# Editing a nanobody against a Trichoderma SSCRP protein

The residue to get to know first on this target, an SSCRP protein from Trichoderma, is the isoleucine at the very end of its chain. In the starting complex, side chains from both CDR1 and CDR2 of the nanobody gathered around it.

Target sequence: MRFSEIFTFVACLATTAMAGADDKTPKASPSVYVCEHVGFGGLCRHLGAPLDSCQNVPADLNHKLSAVRPNLAAGVCRFYDDFNCQGNSFISTYPGVSDIVSIHPAFNDKIISFKCTGI

Starting nanobody: QVQLVESGGALVQPGGSLRLSCAASGFTFSITIMRWYRQAPGKEREWVAGISSIGGYTKYEDSVKGRFTISRDDARNTVYLQMNSLKPEDTAVYYCAKLVVISSSEAPTYWGQGTQVTVSS

Folding the sequences together gives this model.
């Protein structure tokens, strides 16, 4: 499990792992991990997700995504089928949607923009 | 149906401590971001703290950082707010909240009925 291994190793470094209720460790910036293929396969990229700011998927990935994973800092993310957070949408949180074809079939290869609002 | 039941609110002296609990049912708790909000008399409801679905990431409103700690017990479908060093300005009704993640464009916040915390000397 990631939890126990990270906890032991980080004693003298202020790195990313947080143990439960403590808000004093450094936090990862909000981001969304996106991939072409179900199961987080194919071309994958970490996209910045500044909170409360609409992000358009880069042109080389729009209309191609089949998996999305907001990181913990991104919190609640809405994924849209048009630019500038317009059109139809669905919501996802960590650990995301590994199989958009099965879970949100109307959005497979349709995601063009997204917006995250945090926890 | 979704139910969120807050408890643990009380009258306390400044500098005191309280632990609030929120028992949750009617949804898959372990995959849900949980939050605490509060509403002081005559004011709008404000976000206080949030905790991620796996419990490893928390965030706090600035005025409560270092004093309040949010935690969760997924086996008991319960979220907690440990409140230390309480101040009169923490007086409010405290609400547990969740977002509903649905396949449509809707993600409304569900609220409990609230629990009153009063900090006065």
């Amino acid at each position: 499990m990631r939890f126990s291994e990270i906890f032991t190793f980080v004693a003298c470094l202020a790195t990313t792992a947080m143990a439960g209720a403590d808000d004093k460790t450094p936090k990862a910036s909000p981001s969304v991990y996106v991939c072409e293929h179900v199961g987080f396969g194919g071309l994958c990229r970490h996209l910045g997700a500044p909170l409360d700011s609409c992000q358009n998927v880069p042109a080389d990935l729009n209309h191609k995504l089949s998996a999305v994973r907001p990181n913990l800092a991104a919190g609640v993310c809405r994924f849209y089928d048009d630019f500038n957070c317009q059109g139809n949408s669905f919501i996802s949180t960590y650990p995301g949607v590994s199989d958009i074809v099965s879970i949100h079939p109307a959005f497979n290869d349709k995601i063009i923009s997204f917006k995250c609002t945090g926890i | 149906q979704v139910q969120l039941v807050e408890s643990g609110g009380a009258l306390v002296q400044p500098g005191g401590s309280l632990r609030l609990s929120c028992a949750a049912s009617g949804f898959t708790f372990s995959i849900t971001i949980m939050r605490w909000y509060r509403q002081a008399p005559g004011k709008e409801r404000e976000w206080v703290a949030g905790i991620s679905s796996i419990g490893g990431y928390t965030k706090y409103e600035d005025s409560v950082k270092g004093r309040f700690t949010i935690s969760r017990d997924d086996a008991r479908n319960t979220v907690y707010l440990q409140m230390n060093s309480l101040k009169p300005e923490d007086t409010a009704v405290y609400y547990c909240a969740k977002l509903v993640v649905i396949s449509s464009s809707e993600a409304p916040t569900y609220w409990g009925q609230g629990t009153q915390v009063t900090v006065s000397s």

All the complexes here were modeled, and every binding outcome is a prediction rather than a measurement. Numbering is sequential along each chain, with no antibody scheme.

That terminal residue, Ile119, lay against binder Ile33, Arg35, Tyr57 and Lys59. Binder Ser52, Ile54 and Tyr57 covered target Leu72, while CDR3 residues Leu99 and Val101 met target Val76 and Ile91, respectively. Each variant was compared with the parent sequence, meaning the best design up to that point.

## G56D

Binder Gly56, in CDR2, had no lasting contact with the target. After G56D, the binder was predicted to bind tighter, and the edit was kept. Asp56 only grazed target Lys24, but binder Thr58 gained hydrogen bonding to that lysine's backbone and Tyr57 reached target Pro26, although Ile54 left target Tyr94. The benefit may have come from how the loop settled.

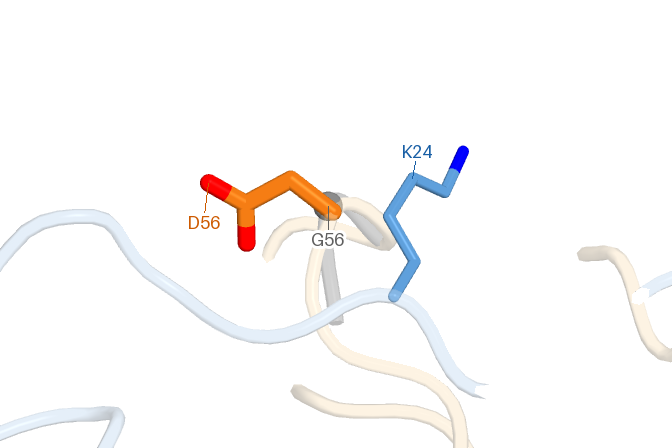
G56D near target Lys24, with the old residue in gray overlaid on the new pose, the new side chain in orange and the target in blue. These views use one predicted model apiece and draw its polar contacts as dashes; the text follows the consensus of the predictions, so the two can differ.

## S103Y

Ser103, in CDR3, brushed target Phe90, Ile91 and His104. Carrying S103Y, the binder was expected to bind as before, so the parent sequence stood. The tyrosine lay against target His104 and hydrogen-bonded to its backbone, yet these contacts brought no clear gain.

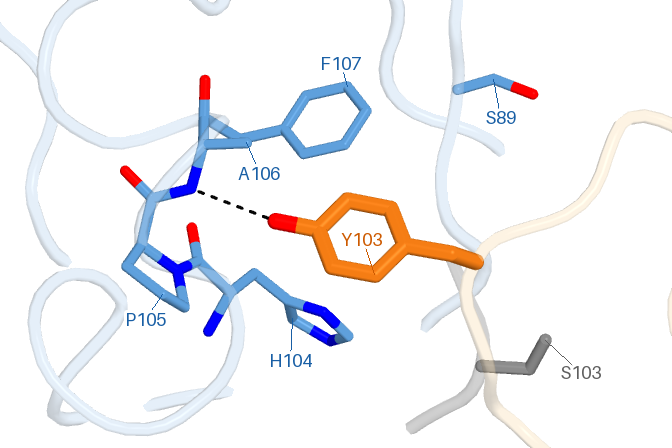
S103Y with target Ser89, His104, Pro105, Ala106 and Phe107.

## E106Q

E106Q removed the charge from CDR3's Glu106, which had only skimmed target Arg78. Predicted affinity held steady, and the edit was dropped. Gln106 lightly touched target Ser89 instead, suggesting that the glutamate's attraction to the arginine had counted for little.

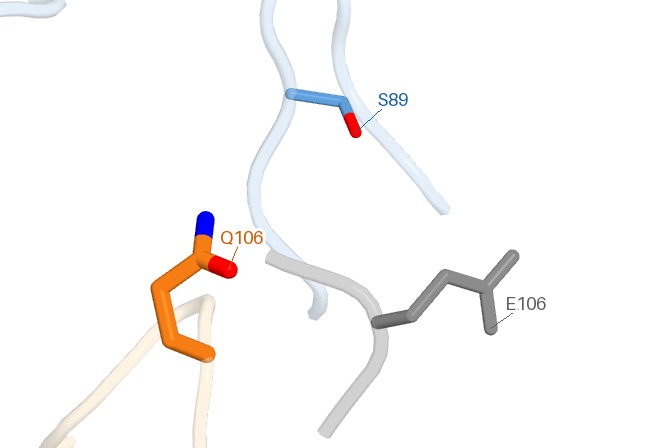
E106Q beside target Ser89.

## S104T

Ser104, also in CDR3, made glancing contact with target Ser89 and Phe90. Applied to the parent sequence, S104T was neutral for predicted binding and was not kept. Thr104 merely grazed target Ser89, so its extra methyl group probably found little to cover.

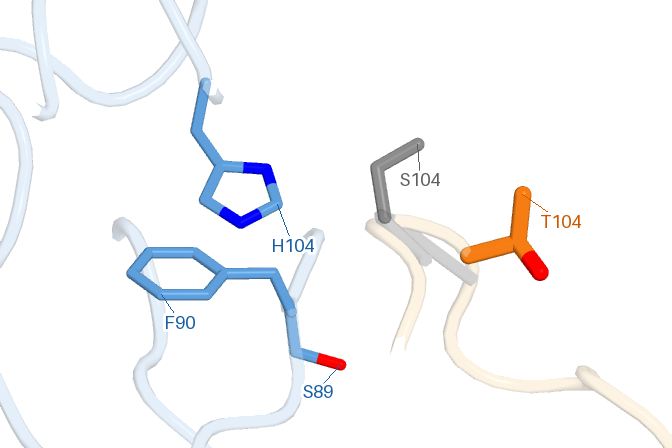
S104T with target Ser89, Phe90 and His104.

## I54L

Ile54, in CDR2, rested on target Leu72, a helix residue. After I54L, modeled binding was about the same, and the parent sequence stayed. Leucine met the same partner, so the exact branching of this hydrophobic side chain seemed unimportant.

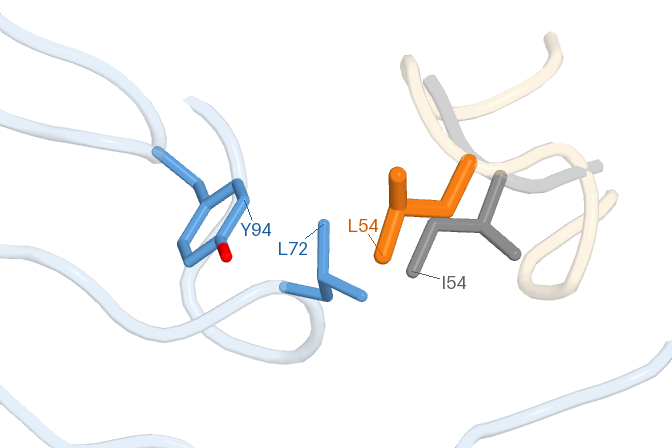
I54L with target Leu72 and Tyr94.

## I31E and I54V

This variant changed CDR1's Ile31, which lay on target Pro95, and Ile54, which lay on target Leu72. With I31E and I54V, the binder was predicted to bind as readily as before, and neither was retained. Both new residues kept those partners, and binder Leu99 picked up target Ile91. Valine was apparently large enough at position 54, though paired edits can mask each other.

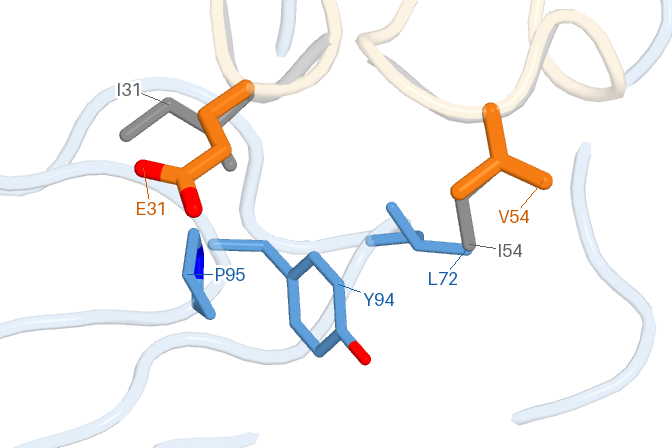
I31E and I54V with target Leu72, Tyr94 and Pro95.

## S30P and S105T

Ser30 in CDR1 had no stable partner, while Ser105 in CDR3 brushed target Arg78, Ser89 and Ile91. Through S30P and S105T, predicted affinity rose, and this variant became the parent sequence.

The pose moved, and the backbone of Thr105 hydrogen-bonded to target Arg78. Binder Arg35 recovered contacts seen in the starting model, bonding to the backbone of target Gly118 and lying against Ile119, while framework Trp47 bonded to the Ile119 backbone. In exchange, binder Ile33 left target Thr93, Tyr57 left target Pro26, and Thr58 lost its backbone pairing with target Lys24.

Pro30 still had no stable partner. Proline and branched threonine both restrict the backbone and may have steadied their loops, but neither can be credited alone.

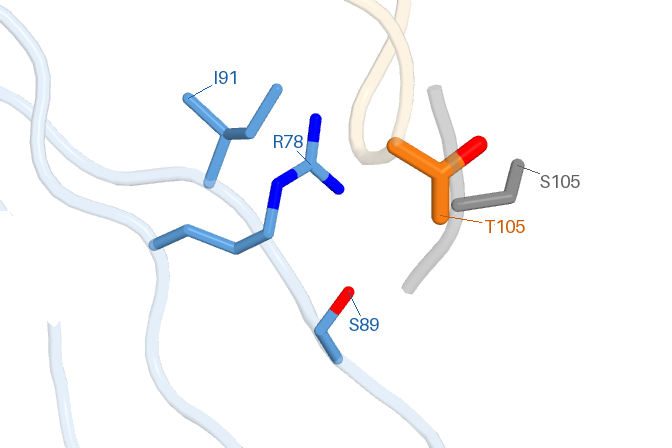
S105T with target Arg78, Ser89 and Ile91.

## M34T

Met34, in CDR1, made no persistent target contact. Applied to the parent sequence, M34T left computed binding about level and was set aside. Thr34 did not engage the target either, which may explain the tolerance, although the pose changed and binder Thr32 met target Thr93.

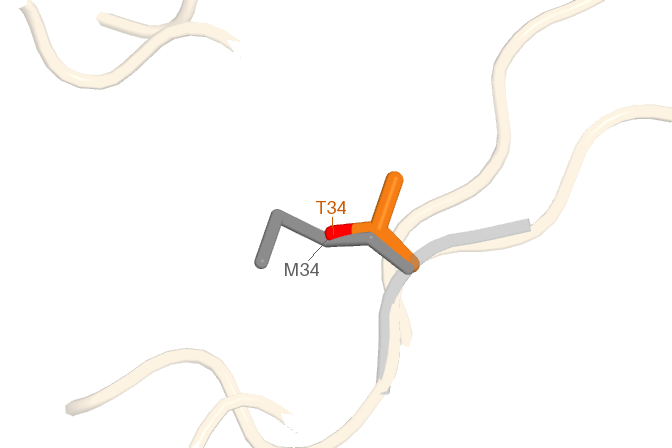
M34T, with no target residue near enough to draw.

## G55E

Gly55, in CDR2, had no regular partner on the target. After G55E, the binder was predicted to bind more loosely, so the edit was rejected.

Glu55 lay against target Pro26 and Leu72 in an altered pose. Binder Tyr57 gained contacts, and Arg35 traded packing on target Ile119 for a bond to its backbone. However, binder Val101 lost target Val76, and Thr105 lost its bond to target Arg78. The gains around CDR2 plausibly came at CDR3's expense.

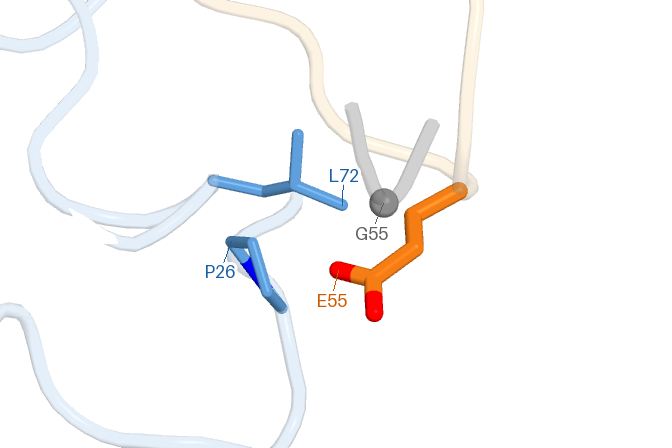
G55E with target Pro26 and Leu72.

## V101G

Val101, in CDR3, spanned target Val76 and Ile91. Carrying V101G, the binder was expected to bind less readily, and valine stayed. Gly101 hardly reached target Ile91, and the binder repositioned. Its Ile33 and Tyr57 found new contacts, but Arg35 and Trp47 lost interactions with target Gly118 and Ile119. The valine probably both covered a hydrophobic patch and helped hold the pose.

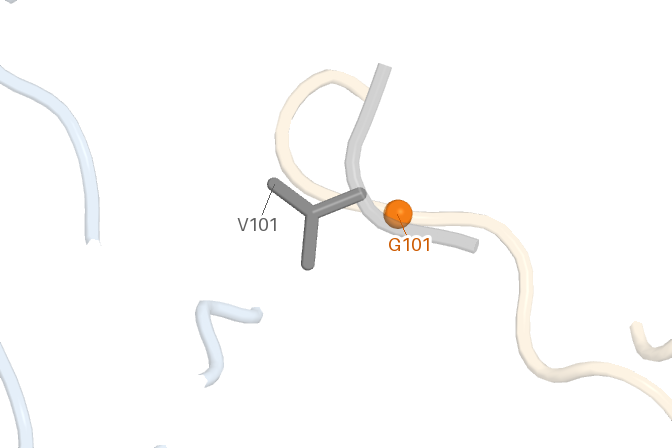
V101G, with no target residue close enough to appear.

## M34T, G55E, S104D and P108K

Of the binder residues edited here, Met34, Gly55 and CDR3's Pro108 had no lasting target contact, while Ser104 paired backbone to backbone with target Ile91. Through M34T, G55E, S104D and P108K together, predicted affinity rose, and all four were carried forward.

Glu55 formed a salt bridge with target Lys24 and leaned on Leu72. Asp104 kept the backbone bond and added contact with target His104, while Thr34 and Lys108 had no steady partners. Since G55E alone had been unfavorable, its effect may have depended on the other edits, or they may have outweighed it.

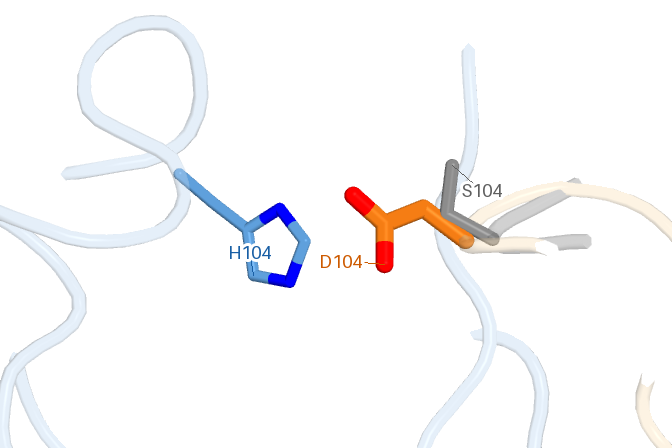
S104D beside target His104.

## G50Y and Y57N

In CDR2, Gly50 just reached target Ile119. Binder Tyr57 lay across target Lys24, Thr25, Pro26, Leu72, Ala73 and Ile119, and hydrogen-bonded to the target backbone at Thr25, Pro26 and Ala28. Applied to the parent sequence, G50Y and Y57N strongly disfavored predicted binding and were discarded.

The binder could no longer be placed reliably, leaving no new contacts to interpret. Asparagine probably could not replace the broad aromatic surface, and a tyrosine at position 50 may have crowded the target's terminus. Either or both could have been responsible.

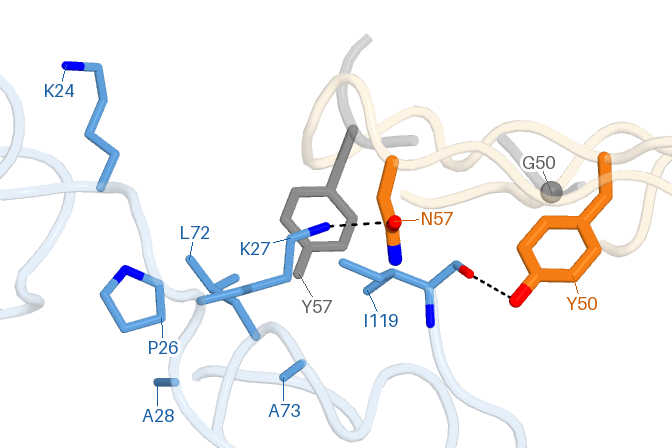
G50Y and Y57N with target Lys24, Pro26, Lys27, Ala28, Leu72, Ala73 and Ile119.

## D56G

Binder Asp56 had no stable target contact at this stage. After D56G restored the starting glycine, the binder was predicted to bind tighter, and the reversion was kept. Gly56 had no partner either, but binder Ile54 gained target Thr93.

Aspartate had helped when position 55 was glycine. Next to Glu55, it may have brought charge repulsion or left the turn short of flexibility, so an accepted edit is worth retesting once its neighbors change.

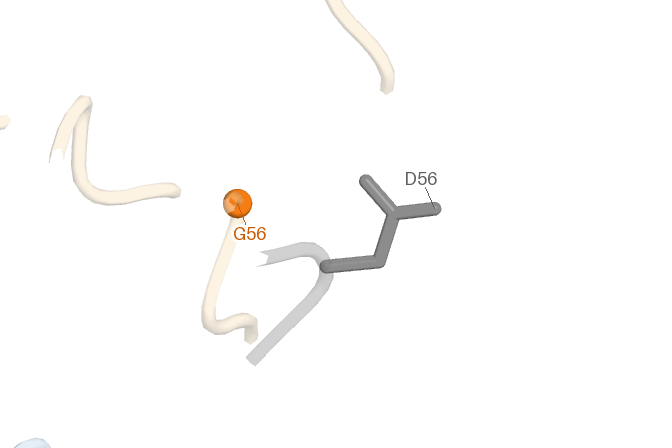
D56G, with no target residue within drawing range.

## I54A

Binder Ile54 now covered target Leu72, Thr93 and Tyr94. With I54A, the binder was expected to bind less readily, and isoleucine was retained. Ala54 only grazed target Leu72. Given that leucine and, in a paired edit, valine had been tolerated, alanine was likely too small to fill this space.

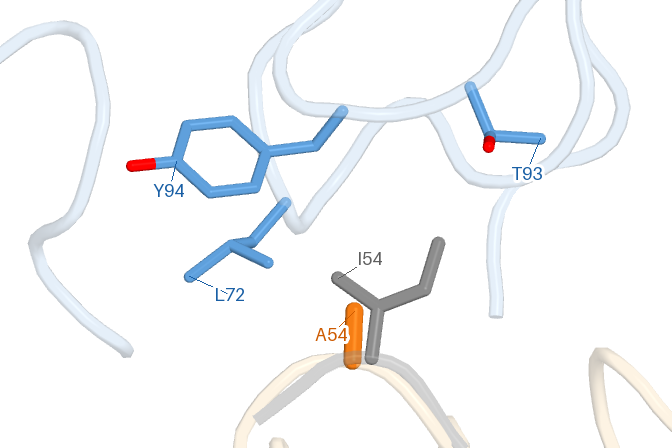
I54A with target Leu72, Thr93 and Tyr94.

## I33L

Ile33, in CDR1, fitted against target Gly75 and Ile119. Through I33L, computed affinity fell, and the parent sequence stood. Leu33 moved onto target Val76, and binder Leu99 lost target Thr117. Since the two side chains are equal in size, shape seemed to matter more here than at position 54.

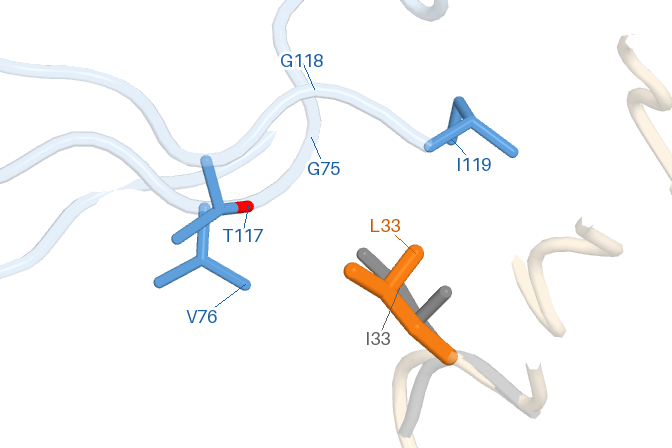
I33L with target Gly75, Val76, Thr117, Gly118 and Ile119.

## E55H

In the current parent sequence, binder Glu55 only skimmed target Leu72 and Tyr94, with no salt bridge. Applied to that sequence, E55H favored predicted binding and was kept. His55 settled against both residues, and binder Ile33 added target Val76. A largely neutral ring probably suited this leucine and tyrosine surface better than a carboxylate did.

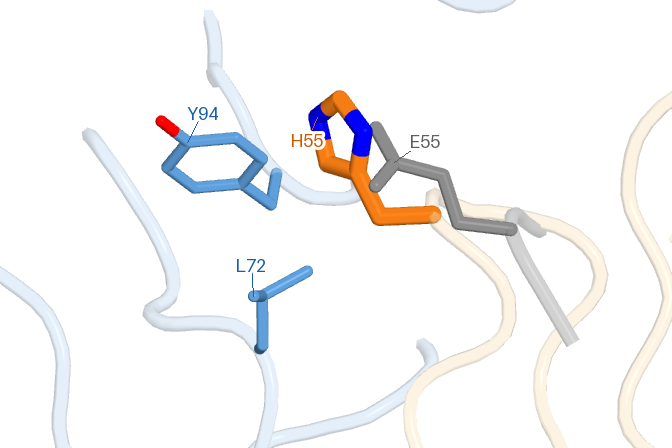
E55H with target Leu72 and Tyr94.

## The resulting design: S30P, M34T, G55H, S104D, S105T and P108K

The E55H variant was the best overall. It was predicted to bind far better than the start, and its interface was modeled with confidence.

Final nanobody: QVQLVESGGALVQPGGSLRLSCAASGFTFPITITRWYRQAPGKEREWVAGISSIHGYTKYEDSVKGRFTISRDDARNTVYLQMNSLKPEDTAVYYCAKLVVISDTEAKTYWGQGTQVTVSS

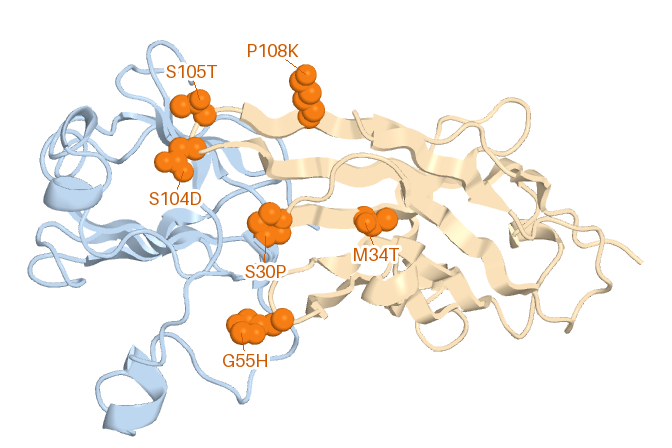
The whole final complex, with the target pale blue, the binder pale orange and side chains that differ from the start as orange spheres.

## What this target wants from a binder

The predictions favored enclosing target Ile119 with binder Ile33, Arg35, Trp47, Tyr57 and Lys59, with the arginine and tryptophan hydrogen-bonding to the target's terminal backbone. Over target Leu72 and Tyr94, they favored a branched hydrophobic residue at binder position 54 and histidine at 55, followed by glycine. Binder Thr58 added hydrogen bonding to target Lys27.

In CDR3, the favored arrangement put hydrophobic Leu99 and Val101 across target Val76, Ile91 and Thr117, while Asp104 and Thr105 bonded through their backbones to target Ile91 and Arg78, respectively. The edits tried at binder positions 103 and 106 made little difference.

The predictions argued against shrinking binder position 54 to alanine or 101 to glycine, swapping Ile33 for leucine, and placing acids at both 55 and 56. Above all, they disfavored giving up the Tyr57 ring while adding bulk at position 50.